The target was the 14 kDa phosphohistidine phosphatase of bilaterian animals, an enzyme that removes phosphate from histidine. Its binding site combined a helix bearing several acidic side chains, neighboring strands, and loops containing phenylalanine, valine and glycine.

Target sequence: MSLSAVQDVEVAHDATYKYVLVRVHAQGGAAHKDVVRGFPSAEFHADVYDKLSAEVESLGLDCECLGGGRIQHDSATKTIKVYGHSVGFGKADHSVTTEKLKAKYPDYTITHSDEGY

The starting binder was a 66-residue miniprotein with three helices: MSEATLRELRRHLAAVEIMLSKPEEYTPRTYRMGEDVKVALERAINGELSDEEVEAVIMSYKILMY

All structures and binding effects described here were computed rather than measured.

## Mutant 1: M19S

Met19, in the binder's first helix, only grazed target Gly88. For the M19S variant, the predicted strength of binding stayed about the same, and the starting design remained the running best. Serine donated or accepted a hydrogen bond at the Gly88 backbone, but contacts were both gained and lost elsewhere, perhaps evening the balance.

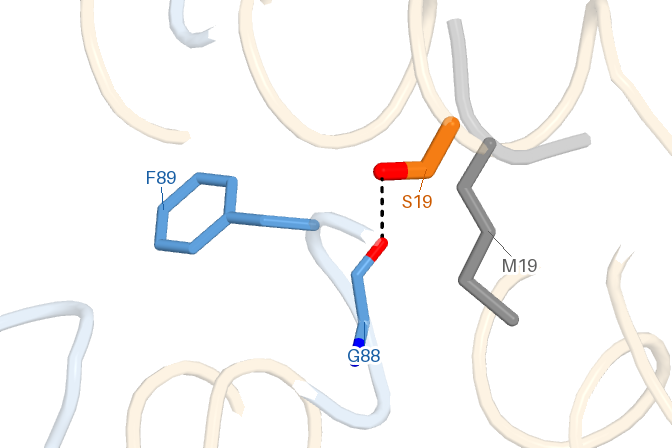
M19S beside target Gly88 and Phe89, with the old side chain gray, the new one orange and target residues blue. Here and below, any dashes link polar atoms that lie close in one sampled model; the discussion ignores those that don't recur across predictions.

## Mutant 2: Y61I

Tyr61, in the binder's third helix, rested against target Ala46. Y61I was a large setback for predicted binding and was dropped. No reliable bound arrangement emerged, so the cause was uncertain, though a short, branched side chain may have lacked the ring's reach.

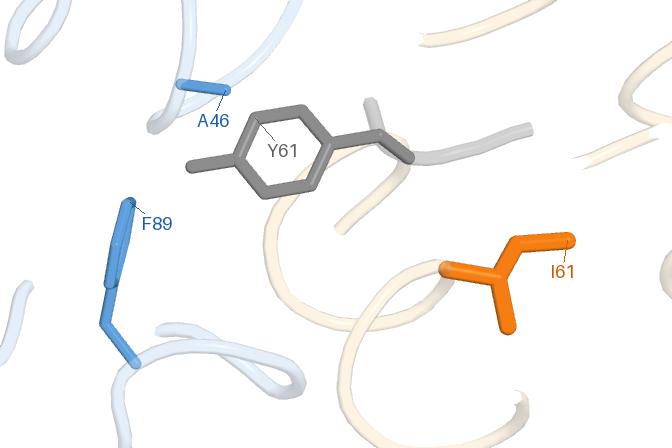
Y61I with target Ala46 and Phe89.

## Mutant 3: Y66V

The binder's terminal Tyr66 lay against target Phe44 and Tyr117, its backbone hydrogen-bonded to target His45. Predicted affinity for the Y66V variant went up, making it the running best. Valine kept the Phe44 and His45 contacts and exchanged Tyr117 for target Val87, plausibly a better nonpolar fit. Binder Arg11 also gained a salt bridge to target Asp50.

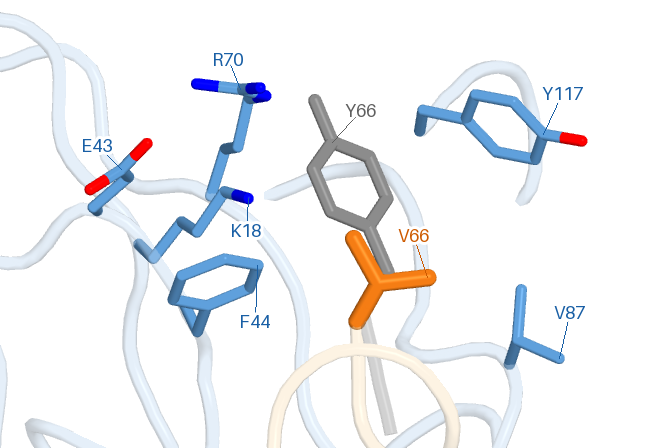
Y66V among target Phe44, Val87 and Tyr117.

## Mutant 4: Y26W

From a binder loop, Tyr26 covered target Gly88 and hydrogen-bonded to its backbone. With Y26W included, the binder was expected to fall far short of the running best, so tyrosine stayed. The complex could not be modeled with confidence. Tryptophan is bulkier and has no hydroxyl, which may have prevented the same close approach.

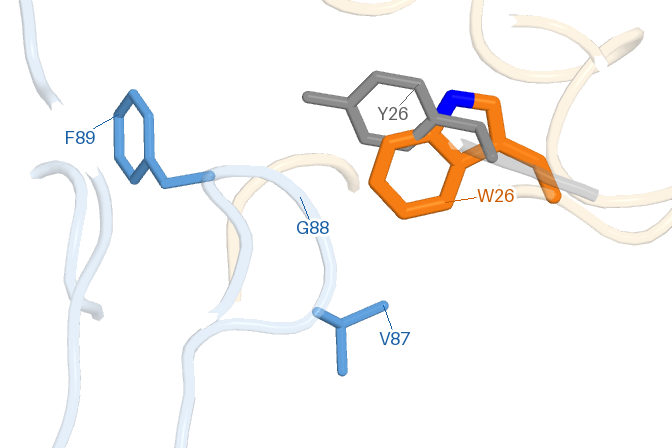
Y26W beside target Val87, Gly88 and Phe89.

## Mutant 5: I63V

Ile63, in the binder's third helix, made only glancing contact with target Phe44. Once I63V was introduced, the modeled interaction weakened, and the change was set aside. Valine touched Phe44 just as lightly, leaving no local explanation, although binder Arg11 and His12 lost contacts with target Asp50.

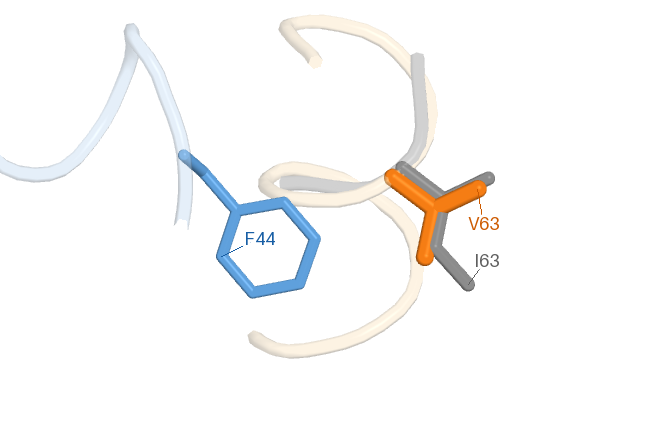
I63V near target Phe44.

## Mutant 6: T30I

Thr30, in the binder's second helix, scarcely reached target Val87. For the T30I variant, the computed strength of binding grew, and the change was carried forward. Isoleucine settled against Val87, suggesting that a larger, nonpolar side chain better suited this hydrophobic neighbor. The backbone of binder Met65 also traded a hydrogen bond with target Ser86 for one with target Ala46.

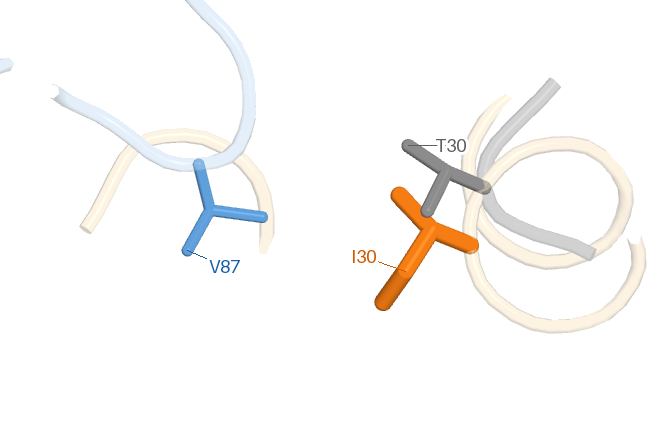
T30I beside target Val87.

## Mutant 7: M65Q

Met65, in the binder's third helix, nestled among target Ala46, Gly88 and Phe89, with backbone hydrogen bonds to target His45 and Ala46. M65Q was a major setback for predicted binding and was not kept. Glutamine touched the same three residues and hydrogen-bonded to the Phe89 backbone, while the backbone bond to Ala46 disappeared. The new bond probably could not repay the cost of taking a polar amide out of water.

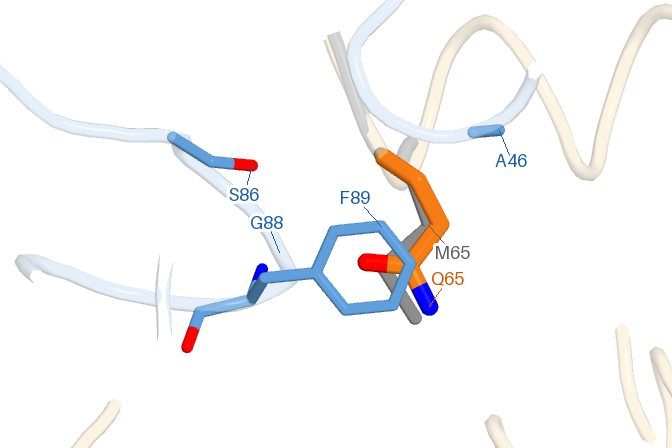
M65Q among target Ala46, Ser86, Gly88 and Phe89.

## Mutant 8: M65G

M65G removed the binder side chain that lay against target Ala46, Gly88 and Phe89. Predicted affinity went down sharply, and methionine was retained. The variant had no dependable placement on the target. Glycine presumably left the nonpolar surface uncovered and may have loosened the end of the helix.

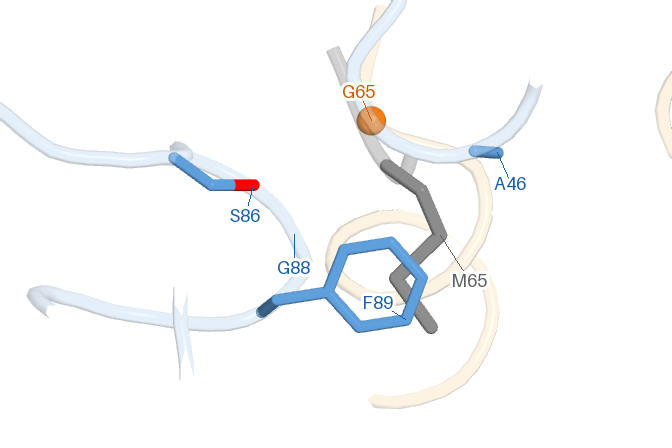
M65G with target Ala46, Ser86, Gly88 and Phe89.

## Mutant 9: R11M and H12K

In the binder's first helix, Arg11 formed salt bridges with target Asp50 and Glu57 and lay along target Ser53 and Ala54, while His12 merely brushed Asp50. With R11M and H12K included, the binder was predicted to underperform the running best by a wide margin, and neither was kept. Binder Lys12 paired with Asp50, but Met11 touched only Ser53. Losing the arginine's network likely outweighed the new salt bridge, although the two effects were not separated.

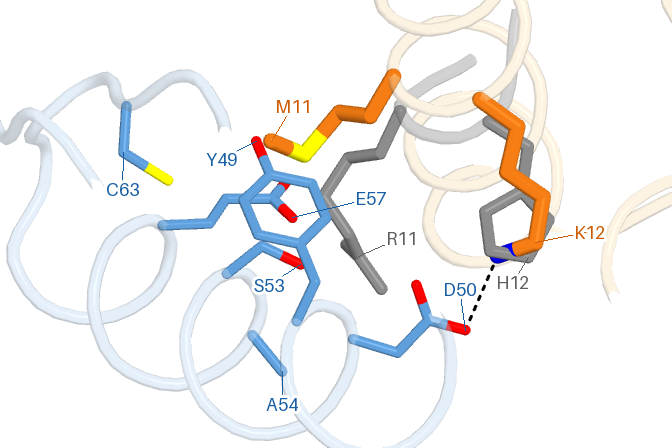
R11M and H12K facing target Asp50, Ser53, Ala54 and Glu57.

## Mutant 10: V66R

Binder Val66 touched target Phe44 and Val87, its backbone now hydrogen-bonded to target Ser86 and Val87. Once V66R was introduced, the modeled interaction strengthened greatly, giving a new running best. Arginine, whose long hydrocarbon stem can lie against nonpolar groups, preserved all these contacts. The contacts therefore did not explain the gain.

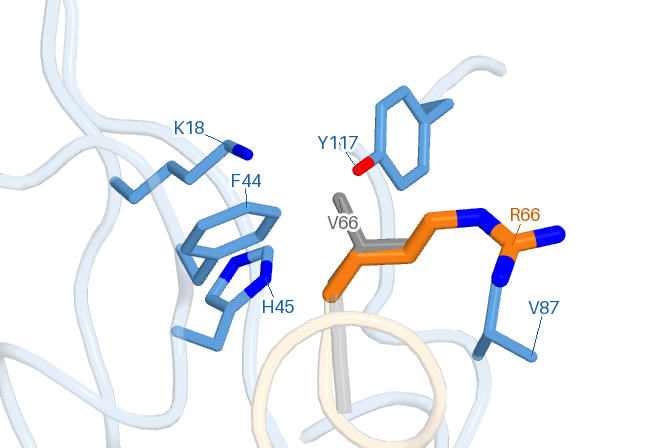
V66R among target Phe44, His45, Val87 and Tyr117.

## Mutant 11: E8R and A14K

On the binder's first helix, Glu8 sat near the like charge of target Asp50, and Ala14 had no steady partner. For the variant with E8R and A14K, the predicted strength of binding grew, and both changes were carried forward.

Binder Arg8 took over the Asp50 salt bridge from Arg11, and Lys14 hydrogen-bonded to the backbone of target Cys63. Binder Arg7 also paired with target Glu57, and binder His12 hydrogen-bonded to Asp50. Turning repulsion into attraction plausibly helped, but neither change was tested alone.

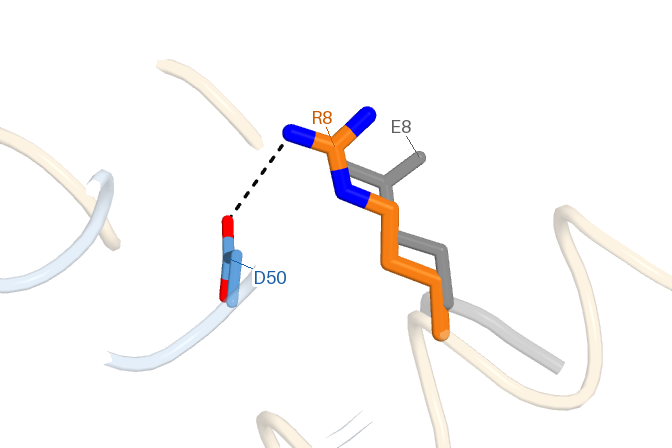
E8R opposite target Asp50.

## Mutant 12: R66Y

R66Y restored the binder's original terminal residue where arginine had touched target Phe44 and Val87. It was a setback for predicted binding, so arginine stayed. Tyrosine kept the Phe44 contact and added a backbone hydrogen bond to target His45, but no longer packed against Val87, a possible reason for the decline.

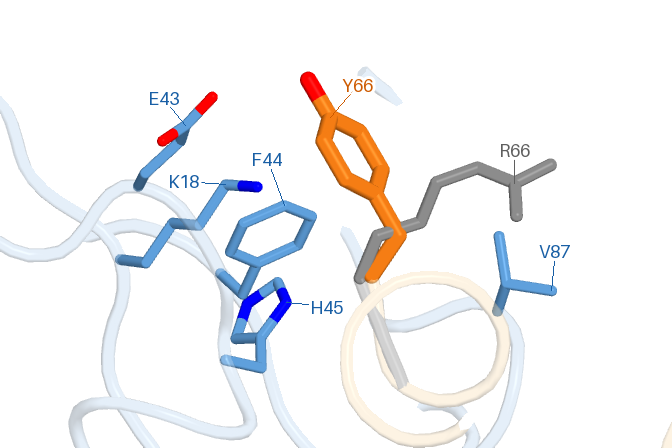
R66Y with target Phe44, His45 and Val87.

## Mutant 13: R11K

Binder Arg11 stretched across target Ser53, Ala54 and Glu57, hydrogen-bonding to the serine and pairing with the glutamate. Predicted affinity for the R11K variant went down steeply, and it was discarded. Lysine held the salt bridge but lost Ser53 and Ala54, while binder Lys14 released target Cys63. Positive charge alone was apparently insufficient without arginine's reach and broad hydrogen-bonding head.

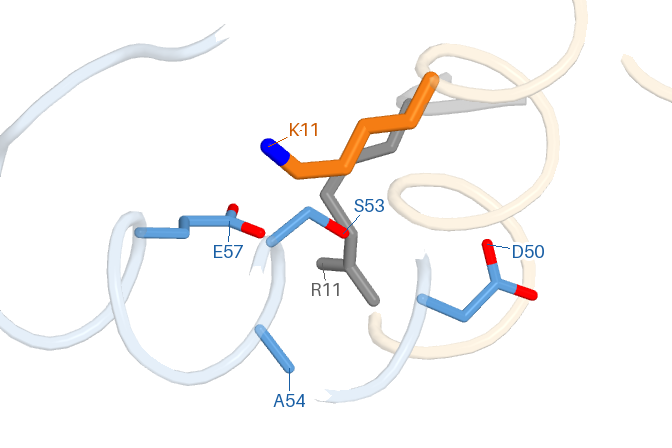
R11K facing target Asp50, Ser53, Ala54 and Glu57.

## Mutant 14: R66N

R66N put a short amide where binder Arg66 had rested on target Phe44 and Val87. With it included, the binder was expected to trail the running best, which stayed in place. Asparagine hydrogen-bonded to target Lys18 but, like tyrosine, gave up packing against Val87. That loss may have contributed, along with the separation of binder Met65 from target Ala46.

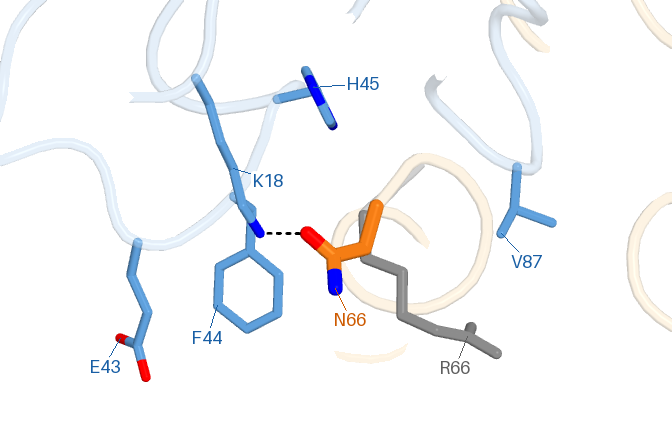
R66N among target Lys18, Phe44 and Val87.

## Mutant 15: R11G and Y61R

Binder Arg11 engaged target Ser53, Ala54 and Glu57, and binder Tyr61 covered target Ala46. Once R11G and Y61R were introduced, the computed interaction weakened severely, and both were dropped. No trustworthy complex was obtained. Either change could have been responsible, since both positions had proved sensitive on their own.

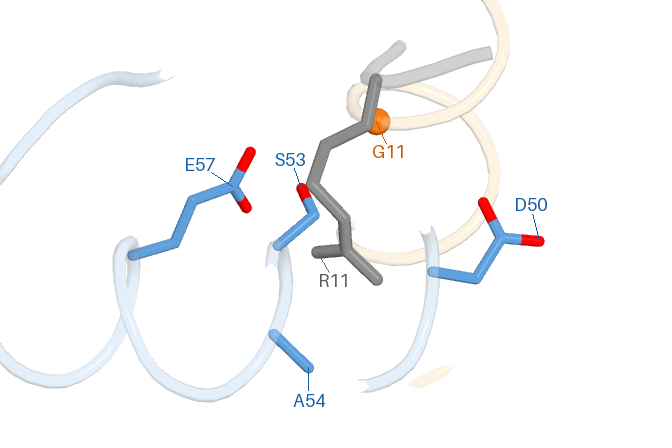
R11G with target Asp50, Ser53, Ala54 and Glu57.

## Mutant 16: A4E

Ala4, early in the binder's first helix, had no lasting contact with the target. For the A4E variant, the predicted strength of binding persisted at about the same level, and the change was not adopted. Glutamate found no partner either, probably because the position lay outside the interface.

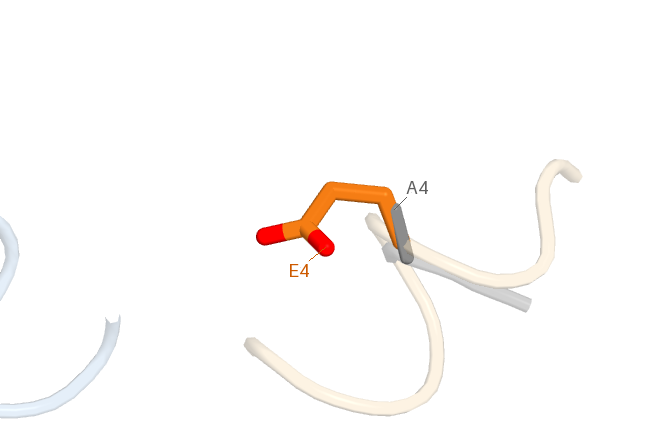
A4E, with no target residue close enough to be drawn.

## Mutant 17: M65D

Binder Met65 still lay among target Ala46, Gly88 and Phe89, sharing a backbone hydrogen bond with Ala46. M65D was a large setback for predicted binding and was rejected. Its bound position was too uncertain to interpret, but a short, charged side chain would likely suit this nonpolar spot poorly, consistent with the glutamine and glycine results.

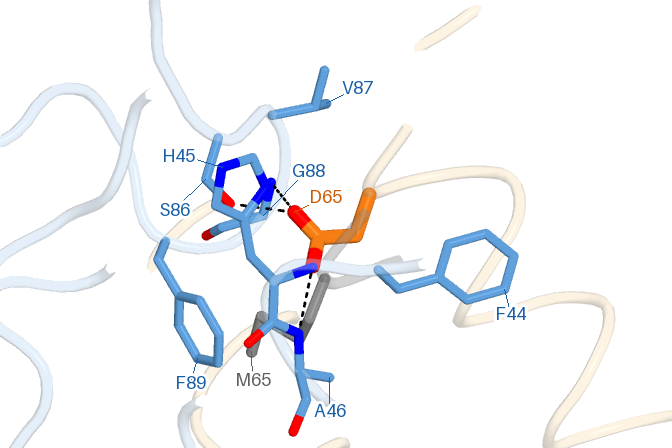
M65D among target Ala46, Gly88, Phe89 and their neighbors.

## The resulting design

The best design overall was mutant 11, which carried E8R, A14K, T30I and Y66R relative to the start. It was predicted to bind far better than the starting design, through a confidently modeled interface.

Final sequence: MSEATLRRLRRHLKAVEIMLSKPEEYTPRIYRMGEDVKVALERAINGELSDEEVEAVIMSYKILMR

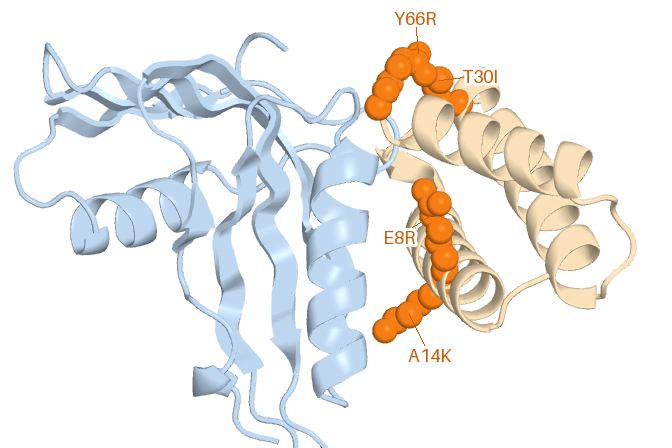
The final complex, with the target pale blue, the binder pale orange and side chains that differ from the start as orange spheres.

Along the target's acidic helix, the predictions favored a positively charged binder face. Arginine was specifically preferred at binder position 11, spanning target Ser53, Ala54 and Glu57. Binder Arg8 and Lys14 were favored as a pair, reaching target Asp50 and the Cys63 backbone.

Around the target's loops and Ala46, the predictions favored close nonpolar packing supported by backbone hydrogen bonds. On the binder, this meant tyrosines at 26 and 61, isoleucines at 30 and 63, and methionine at 65. Position 66 did best with side chains that packed against both target Phe44 and Val87, arginine above all.

The changes to avoid, on these predictions, were polar residues or glycine at binder position 65, and seemingly conservative swaps such as R11K, Y26W and I63V, which kept the chemical class of a side chain but altered its shape.